The starting design was an 85-residue helical minibinder: MSDTEELEEIFREYLARARRREPDGEFQEKAAELGEKFEEISDEELERIAEEVPKNPRERRMAKYFLAFLLNYKRMLRRLKALEQ

Its target was a polymerase beta nucleotidyltransferase domain-containing protein from Brevundimonas: MRRAIALTRLRHLEPTLRGQGVDHLYLFGSVARDEARATSDVDVAFDVRPGASFDAFDQGRICLDLAEALGVSAVDFVERRTFSPRFAREVEPELLRVF

Co-folded model of the target and the binder:
Amino acid sequence: MRRAIALTRLRHLEPTLRGQGVDHLYLFGSVARDEARATSDVDVAFDVRPGASFDAFDQGRICLDLAEALGVSAVDFVERRTFSPRFAREVEPELLRVF
Amino acid sequence: MSDTEELEEIFREYLARARRREPDGEFQEKAAELGEKFEEISDEELERIAEEVPKNPRERRMAKYFLAFLLNYKRMLRRLKALEQ
Repeated sequence: MRRAIALTRLRHLEPTLRGQGVDHLYLFGSVARDEARATSDVDVAFDVRPGASFDAFDQGRICLDLAEALGVSAVDFVERRTFSPRFAREVEPELLRVF
Repeated sequence: MSDTEELEEIFREYLARARRREPDGEFQEKAAELGEKFEEISDEELERIAEEVPKNPRERRMAKYFLAFLLNYKRMLRRLKALEQ
């Protein structure tokens, strides 16, 4: 999936995602670098709004919803605060803010 | 208890916790433990368990969400291990 298409589709979901407790959304990985192949997963990072109720079922549901909305087989939907220091150093330079 | 039976019990526990909306921090630590155990079990077997353990349509929907969370976690764990090489 091309980066511009991913950004456009994800931005259209902003009201829905905010209503589900998502405070910020980021694109990372091969799609963010505009190097994705047709079979590449889409990598999405997020922040939860302070005080929002957000659990593994919410995360899994949104993961499936994003895959459907983007027309891809899988989306990696990862909370940014769970990044290990090693993973954060690799990923943070390429994060693209969606909202 | 076999690995399969233990996994099924963990799945039921997680469905019950989600129903009660347990605090996130404890779930994150438990998810890491489960991720290591779930990595040894194929994605196909996890899918079978997610179909067989729920007893009604609501539980099947919640199990699909939990399965998606686990498969996402397993993919991220593989990526972290790739960075360590």

Every structure and outcome here was computed rather than measured.

The binder sat mainly on its fifth helix. At one end, its Met62, Tyr65, Phe66, Ala68 and Phe69 lay against the target helix spanning Ala56 to Leu64. Midway, its Asn72 and Arg75 hydrogen-bonded to the target backbone, while Arg75 and Arg79 paired with target aspartates. Binder Leu83 reached target Phe87 and Glu90, and the first helix touched target Phe57.

## Trial 1: Arg79Lys

Binder Arg79, which formed salt bridges with target Asp43 and Asp76, became lysine. Following Arg79Lys, the complex was predicted to be more stable, and the change was carried forward. Lysine kept both bridges, so the contacts did not explain the gain.

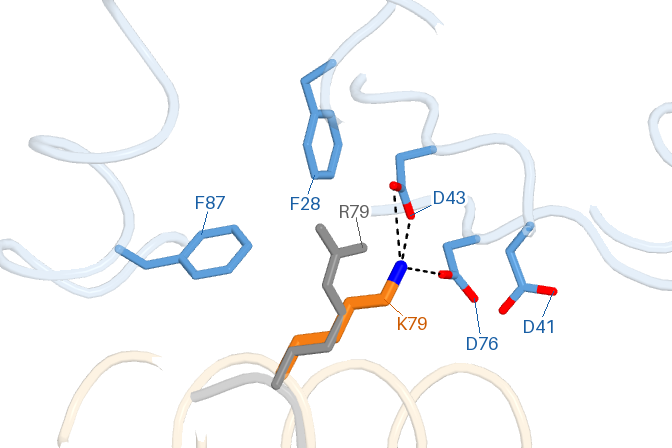
Arg79Lys near target Asp41, Asp43 and Asp76, with the old side chain gray, the new one orange and target residues blue. Only one of the repeated predictions is pictured each time, with dashes for its possible hydrogen bonds; a bond that most other predictions lack is treated as absent in the text.

## Trial 2: Arg75Lys

The same swap was made at binder Arg75, which bonded to the backbone of target Val75 and paired with Asp76. Carrying Arg75Lys, the modelled complex appeared less stable than the running best. Lysine paired with target Asp41 and Asp76 but lost the backbone hydrogen bond, suggesting that charge alone was insufficient here.

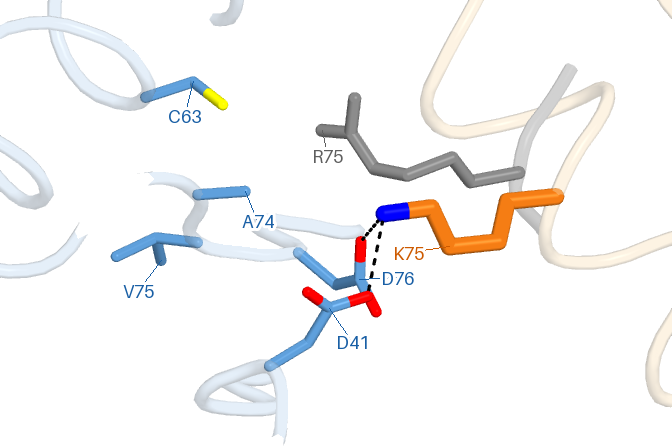
Arg75Lys beside target Asp41, Val75 and Asp76.

## Trial 3: Asn72Tyr and Met76Tyr

Binder Asn72 touched target Cys63 and bonded to the Phe77 backbone, while binder Met76 rested on target Asp76 and Val78. Changing both to tyrosine rendered the binder far less potent in predicted binding. Tyr72 bonded instead to target Gln59, and Tyr76 to the backbone of target Thr82 and Ser84. Two rings may have been too bulky against the target strand, though neither was tested alone.

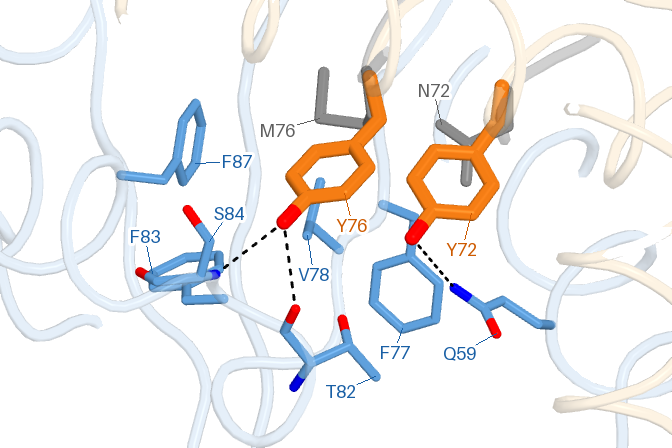
Asn72Tyr and Met76Tyr with target Gln59, Phe77, Val78, Thr82 and Ser84.

## Trial 4: Phe66Met and Ala68Leu

Binder Phe66 lay against target Ala56 and Phe57, and binder Ala68 against target Gly60 and Leu64. The computed effect of Phe66Met with Ala68Leu was a large reduction in target engagement. The binder could no longer be placed reliably. Leucine may have crowded the close approach to the glycine, but losing the ring could also have mattered.

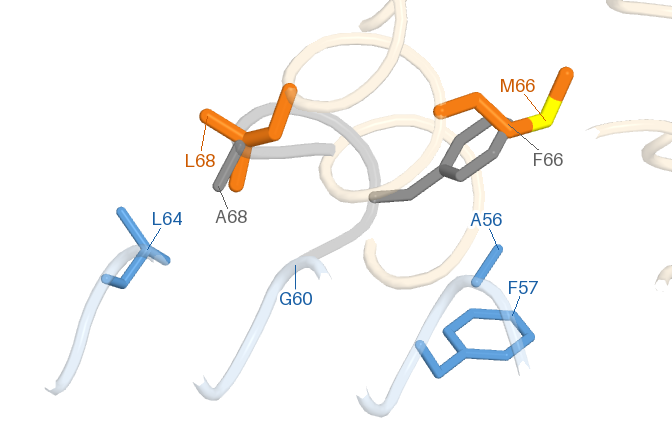
Phe66Met and Ala68Leu with target Ala56, Phe57, Gly60 and Leu64.

## Trial 5: Phe69Arg

Binder Phe69 covered target Ala56 and Gln59. Judged against the running best, Phe69Arg conferred greatly diminished predicted binding. Arginine reached the same residues, but binder Phe66 lost contact with target Ala56 and Phe57. A flexible, charged side chain was probably a poor substitute for a flat, nonpolar ring.

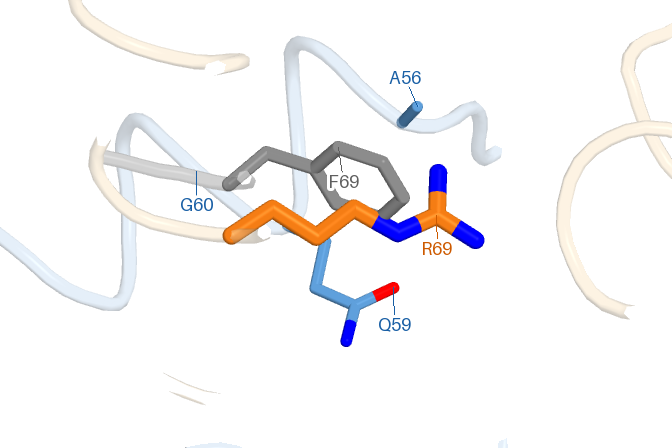
Phe69Arg against target Ala56, Gln59 and Gly60.

## Trial 6: Tyr65Phe and Lys79Leu

Binder Tyr65 lay across target Phe57, Arg61 and Leu64, and binder Lys79 bridged target Asp43 and Asp76. Following Tyr65Phe and Lys79Leu, the complex was predicted to be much less stable. Phe65 kept the ring's contacts and added target Gly60, whereas Leu79 only grazed target Asp76 and Phe87. The lost salt bridges were a plausible cause, though the missing hydroxyl could not be excluded.

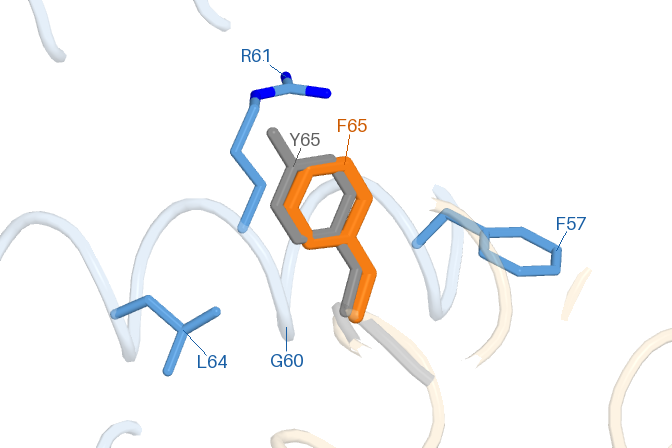
Tyr65Phe among target Phe57, Gly60, Arg61 and Leu64.

## Trial 7: Lys79Ala and Leu80Phe

Binder Lys79 held its two salt bridges, and neighbouring Leu80 touched target Phe87. Carrying Lys79Ala and Leu80Phe, the modelled complex appeared about as stable as the running best, and the pair was not kept. Alanine gave up the bridges, while Phe80 spread over target Thr82, Phe83, Ser84 and Phe87. Broader packing may have offset the lost charge.

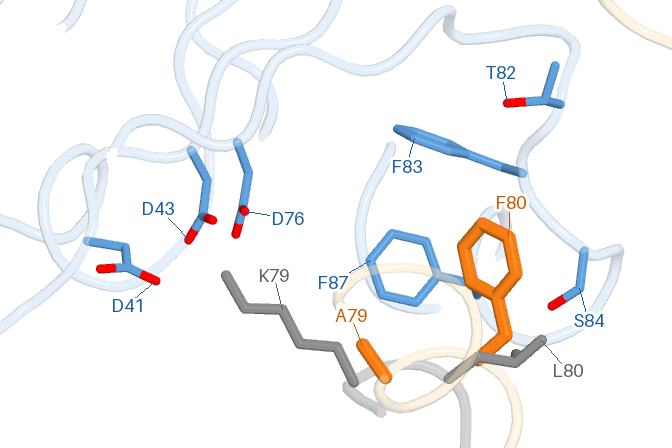
Lys79Ala and Leu80Phe with target Asp43, Asp76, Phe83 and Phe87.

## Trial 8: Phe69Trp and Lys79Gln

Binder Phe69 sat on target Ala56 and Gln59, and binder Lys79 paired with target Asp43 and Asp76. Together, Phe69Trp and Lys79Gln rendered predicted binding much weaker. Tryptophan kept the same partners, but binder Phe66 lost its contacts, and Gln79 offered only a hydrogen bond to target Asp76. Both added bulk and lost charge may have contributed.

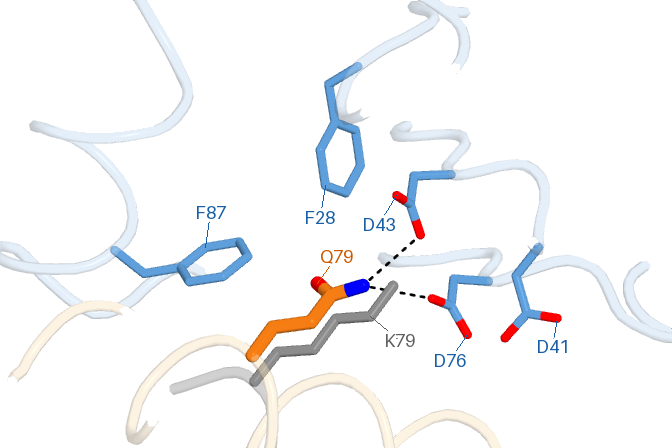
Lys79Gln near target Asp41, Asp43 and Asp76.

## Trial 9: Phe69Lys

Lysine replaced the binder ring resting on target Ala56 and Gln59. The effect of Phe69Lys on predicted engagement was a steep drop from the running best. Lysine hydrogen-bonded to target Gln59 but left Ala56, and binder Phe66 again lost contact. The polar bond apparently could not repay the lost packing.

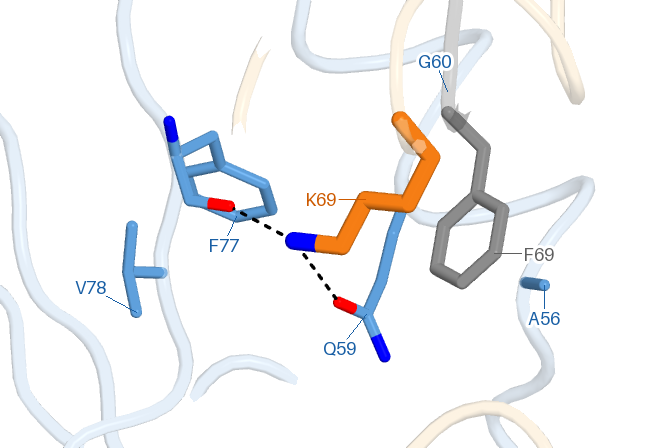
Phe69Lys with target Ala56, Gln59, Phe77 and Val78.

## Trial 10: Tyr65Thr

Binder Tyr65 spanned target Phe57, Arg61 and Leu64. Judged against the running best, Tyr65Thr conferred far poorer computed binding. No dependable arrangement of the complex emerged. Threonine was probably too short to cover those turns of the target helix, and its branched side chain also suits a helix less well.

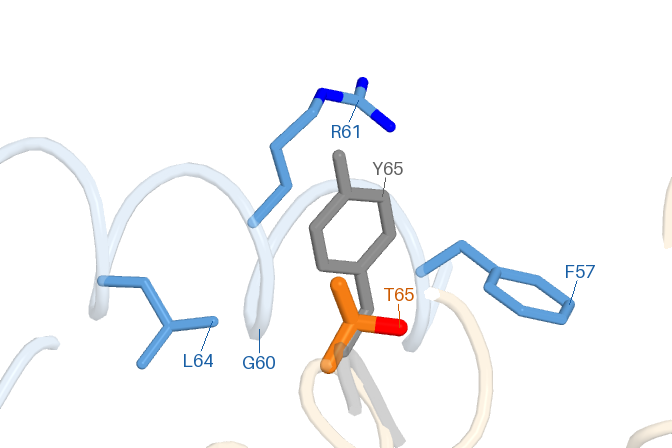
Tyr65Thr with target Phe57, Arg61 and Leu64.

## Trial 11: Tyr65His and Phe69Leu

Binder Tyr65 and Phe69 together covered target Ala56, Phe57, Gln59, Arg61 and Leu64. Following Tyr65His and Phe69Leu, the computed complex was far less stable. Leucine retained target Ala56 and Gln59, but histidine touched only Gly60 and Arg61. Reduced nonpolar coverage of the target helix was a likely reason.

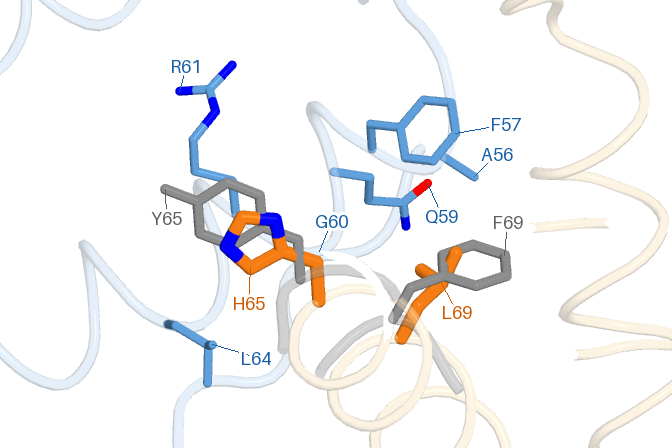
Tyr65His and Phe69Leu along target Ala56, Phe57, Gln59, Arg61 and Leu64.

## Trial 12: Lys79Ile

Binder Lys79, the partner of target Asp43 and Asp76, was changed on its own. Carrying Lys79Ile, the modelled complex appeared less stable than the running best. Isoleucine leaned on target Phe87, which apparently did not make up for two lost salt bridges.

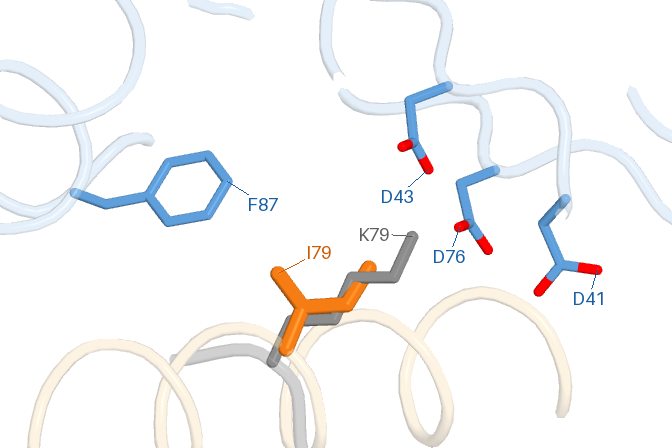
Lys79Ile beside target Asp43, Asp76 and Phe87.

## Trial 13: Pro23His

Pro23, in a binder loop, had no consistent contact with the target. Pro23His rendered the binder neither clearly more nor less potent in predicted binding, and was not kept. Histidine hydrogen-bonded to target Asp55, but such a peripheral bond may gain little over bonding to water.

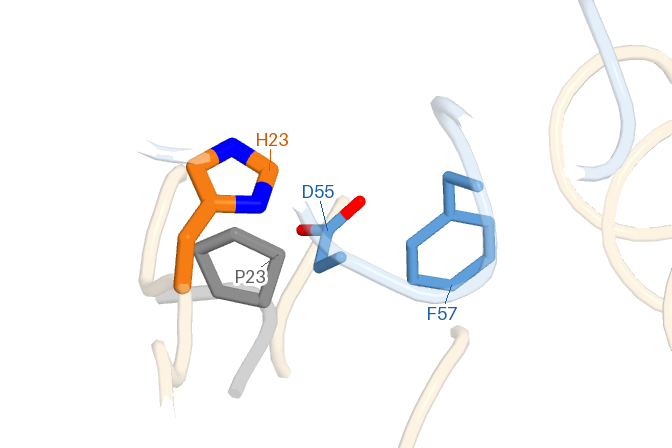
Pro23His near target Asp55 and Phe57.

## Trial 14: Phe69Leu

Binder Phe69, on target Ala56 and Gln59, became leucine with no accompanying change. The effect of Phe69Leu was reduced engagement in the prediction. Leucine kept both partners, yet binder Phe66 lost its contacts and binder Asn72 left target Cys63. The ring's shape may have helped seat its neighbours.

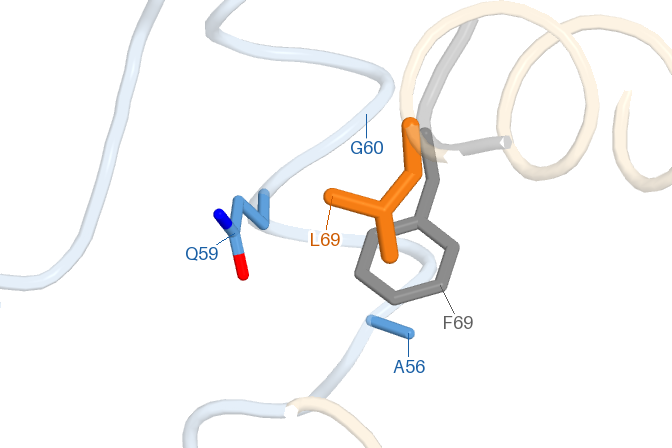
Phe69Leu against target Ala56, Gln59 and Gly60.

## Trial 15: Phe69Met

Methionine took the place of the same binder ring over target Ala56 and Gln59. Judged against the running best, Phe69Met conferred diminished predicted binding. Methionine retained only Ala56, and binder Phe66 again disengaged. Like leucine, it cost less than the charged replacements, suggesting that nonpolar character supplied part of what phenylalanine offered.

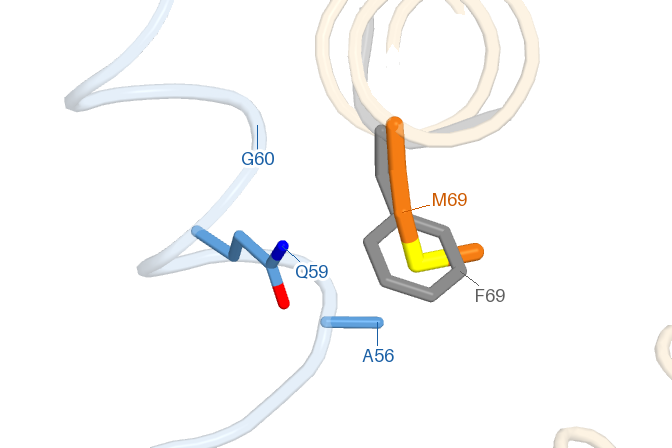
Phe69Met beside target Ala56, Gln59 and Gly60.

## Trial 16: Arg75His

Binder Arg75 engaged both the backbone of target Val75 and the charge of Asp76. Following Arg75His, the complex was predicted to be less stable. Histidine merely brushed target Asp76. Being shorter and mostly uncharged, it probably could not reproduce either interaction.

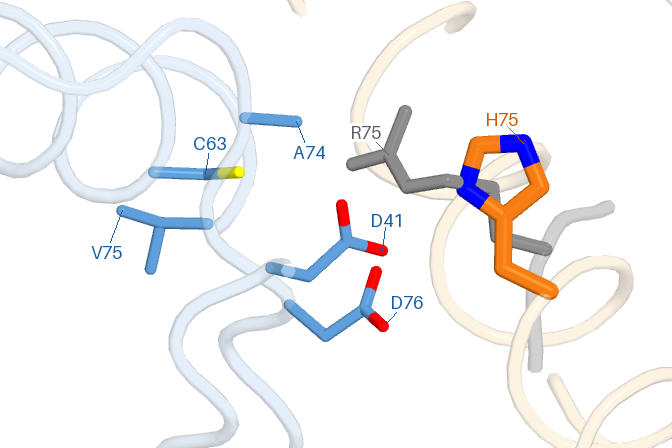
Arg75His near target Asp41, Val75 and Asp76.

## Trial 17: Gln28Thr and Leu80Met

Gln28, in the binder's second helix, made no lasting target contact, while binder Leu80 touched target Phe87. Carrying Gln28Thr and Leu80Met, the modelled complex appeared more stable than the running best, and both were carried forward.

Thr28 likewise found no regular partner, but Met80 reached target Phe83 as well as Phe87. The binder shifted, bringing its Glu6 and Leu7 onto target Thr82 and its Ile10 onto target Arg81, while its Lys64 left target Leu64. The wider footprint may explain the gain, which could not be assigned to either change alone.

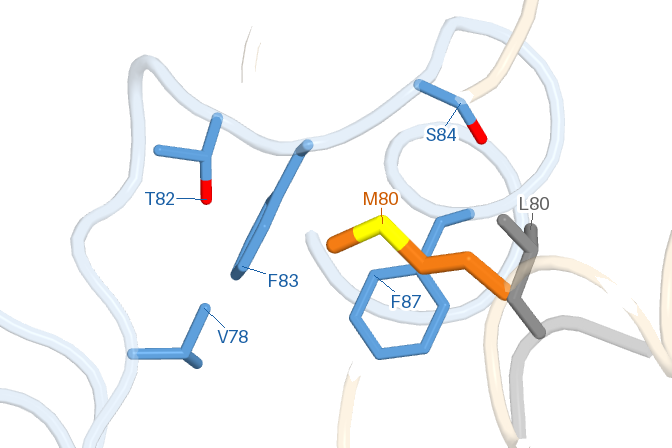
Leu80Met among target Val78, Thr82, Phe83 and Phe87.

## Trial 18: Met76Val

Binder Met76 now lay against target Asp76, Val78 and Phe87. Met76Val rendered the binder more potent in predicted binding, and was kept. Valine touched only target Val78, while binder Lys79 gained packing against target Asp76. A compact side chain may have let the helix settle better against the strand.

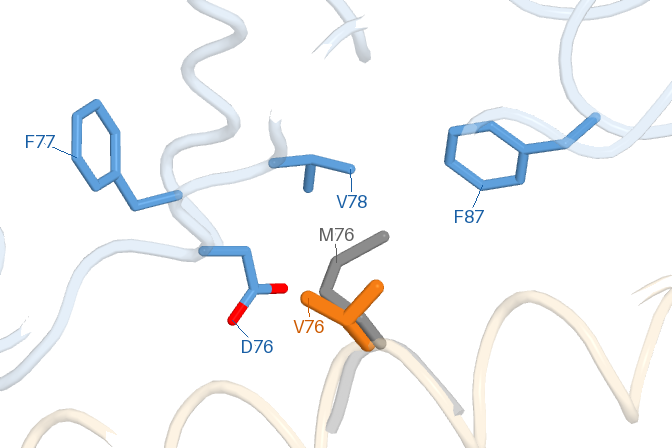
Met76Val with target Asp76, Phe77, Val78 and Phe87.

## Trial 19: Glu6Leu

Glu6, in the binder's first helix, rested on target Thr82. The computed effect of Glu6Leu was reduced engagement relative to the running best. Leucine made no persistent contact, and the binder shifted, taking its Leu7 and Ile10 off the target's Arg81 and Thr82 patch. That loss probably outweighed a new hydrogen bond from binder Glu84 to target Ser84.

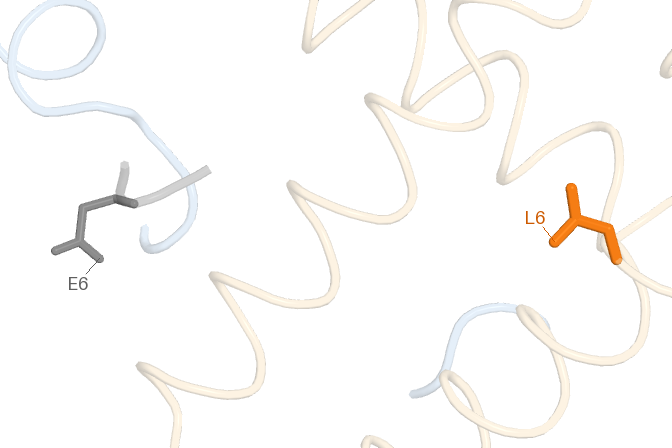
Glu6Leu, with the old binder laid onto the new pose and no target residue near enough to draw.

## What the target wants

The best design came from trial 18 and carried Gln28Thr, Met76Val, Arg79Lys and Leu80Met: MSDTEELEEIFREYLARARRREPDGEFTEKAAELGEKFEEISDEELERIAEEVPKNPRERRMAKYFLAFLLNYKRVLRKMKALEQ

Its predicted binding was far better than that of the starting design, and its interface was modelled with confidence.

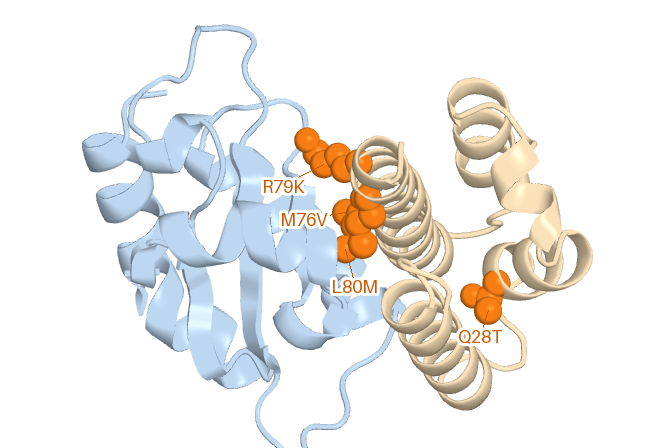
The whole final complex, with the target pale blue, the binder pale orange and side chains that differ from the start as orange spheres.

Against the target helix, the predictions favored keeping the binder's Tyr65, Phe66, Ala68 and Phe69. Phenylalanine at 69 beat every single replacement, and charged residues there, like threonine at 65, were especially costly. The case for a ring at 66 and a small residue at 68 rested on one paired change.

Along the target strands and their aspartates, the predictions favored backbone hydrogen bonds from binder Asn72 and Arg75, a compact valine at 76 and lysine at 79. The two basic residues were not interchangeable: arginine did better at 75 and lysine at 79. Paired tyrosines at 72 and 76 were disfavored, as were designs lacking the charge at 79, except when alanine there came with Phe80.

At the edges, the favored design put nonpolar Met80 and Leu83 against target Phe87. Its first helix also contributed, with Glu6, Leu7 and Ile10 on target Thr82, Tyr14 bonding to target Glu79 and Arg81, and Arg21 pairing with target Asp55 and Asp58. Overall, the predictions favored preserving this broad footprint and avoiding changes that traded aromatic packing or a backbone bond for a new polar side-chain contact.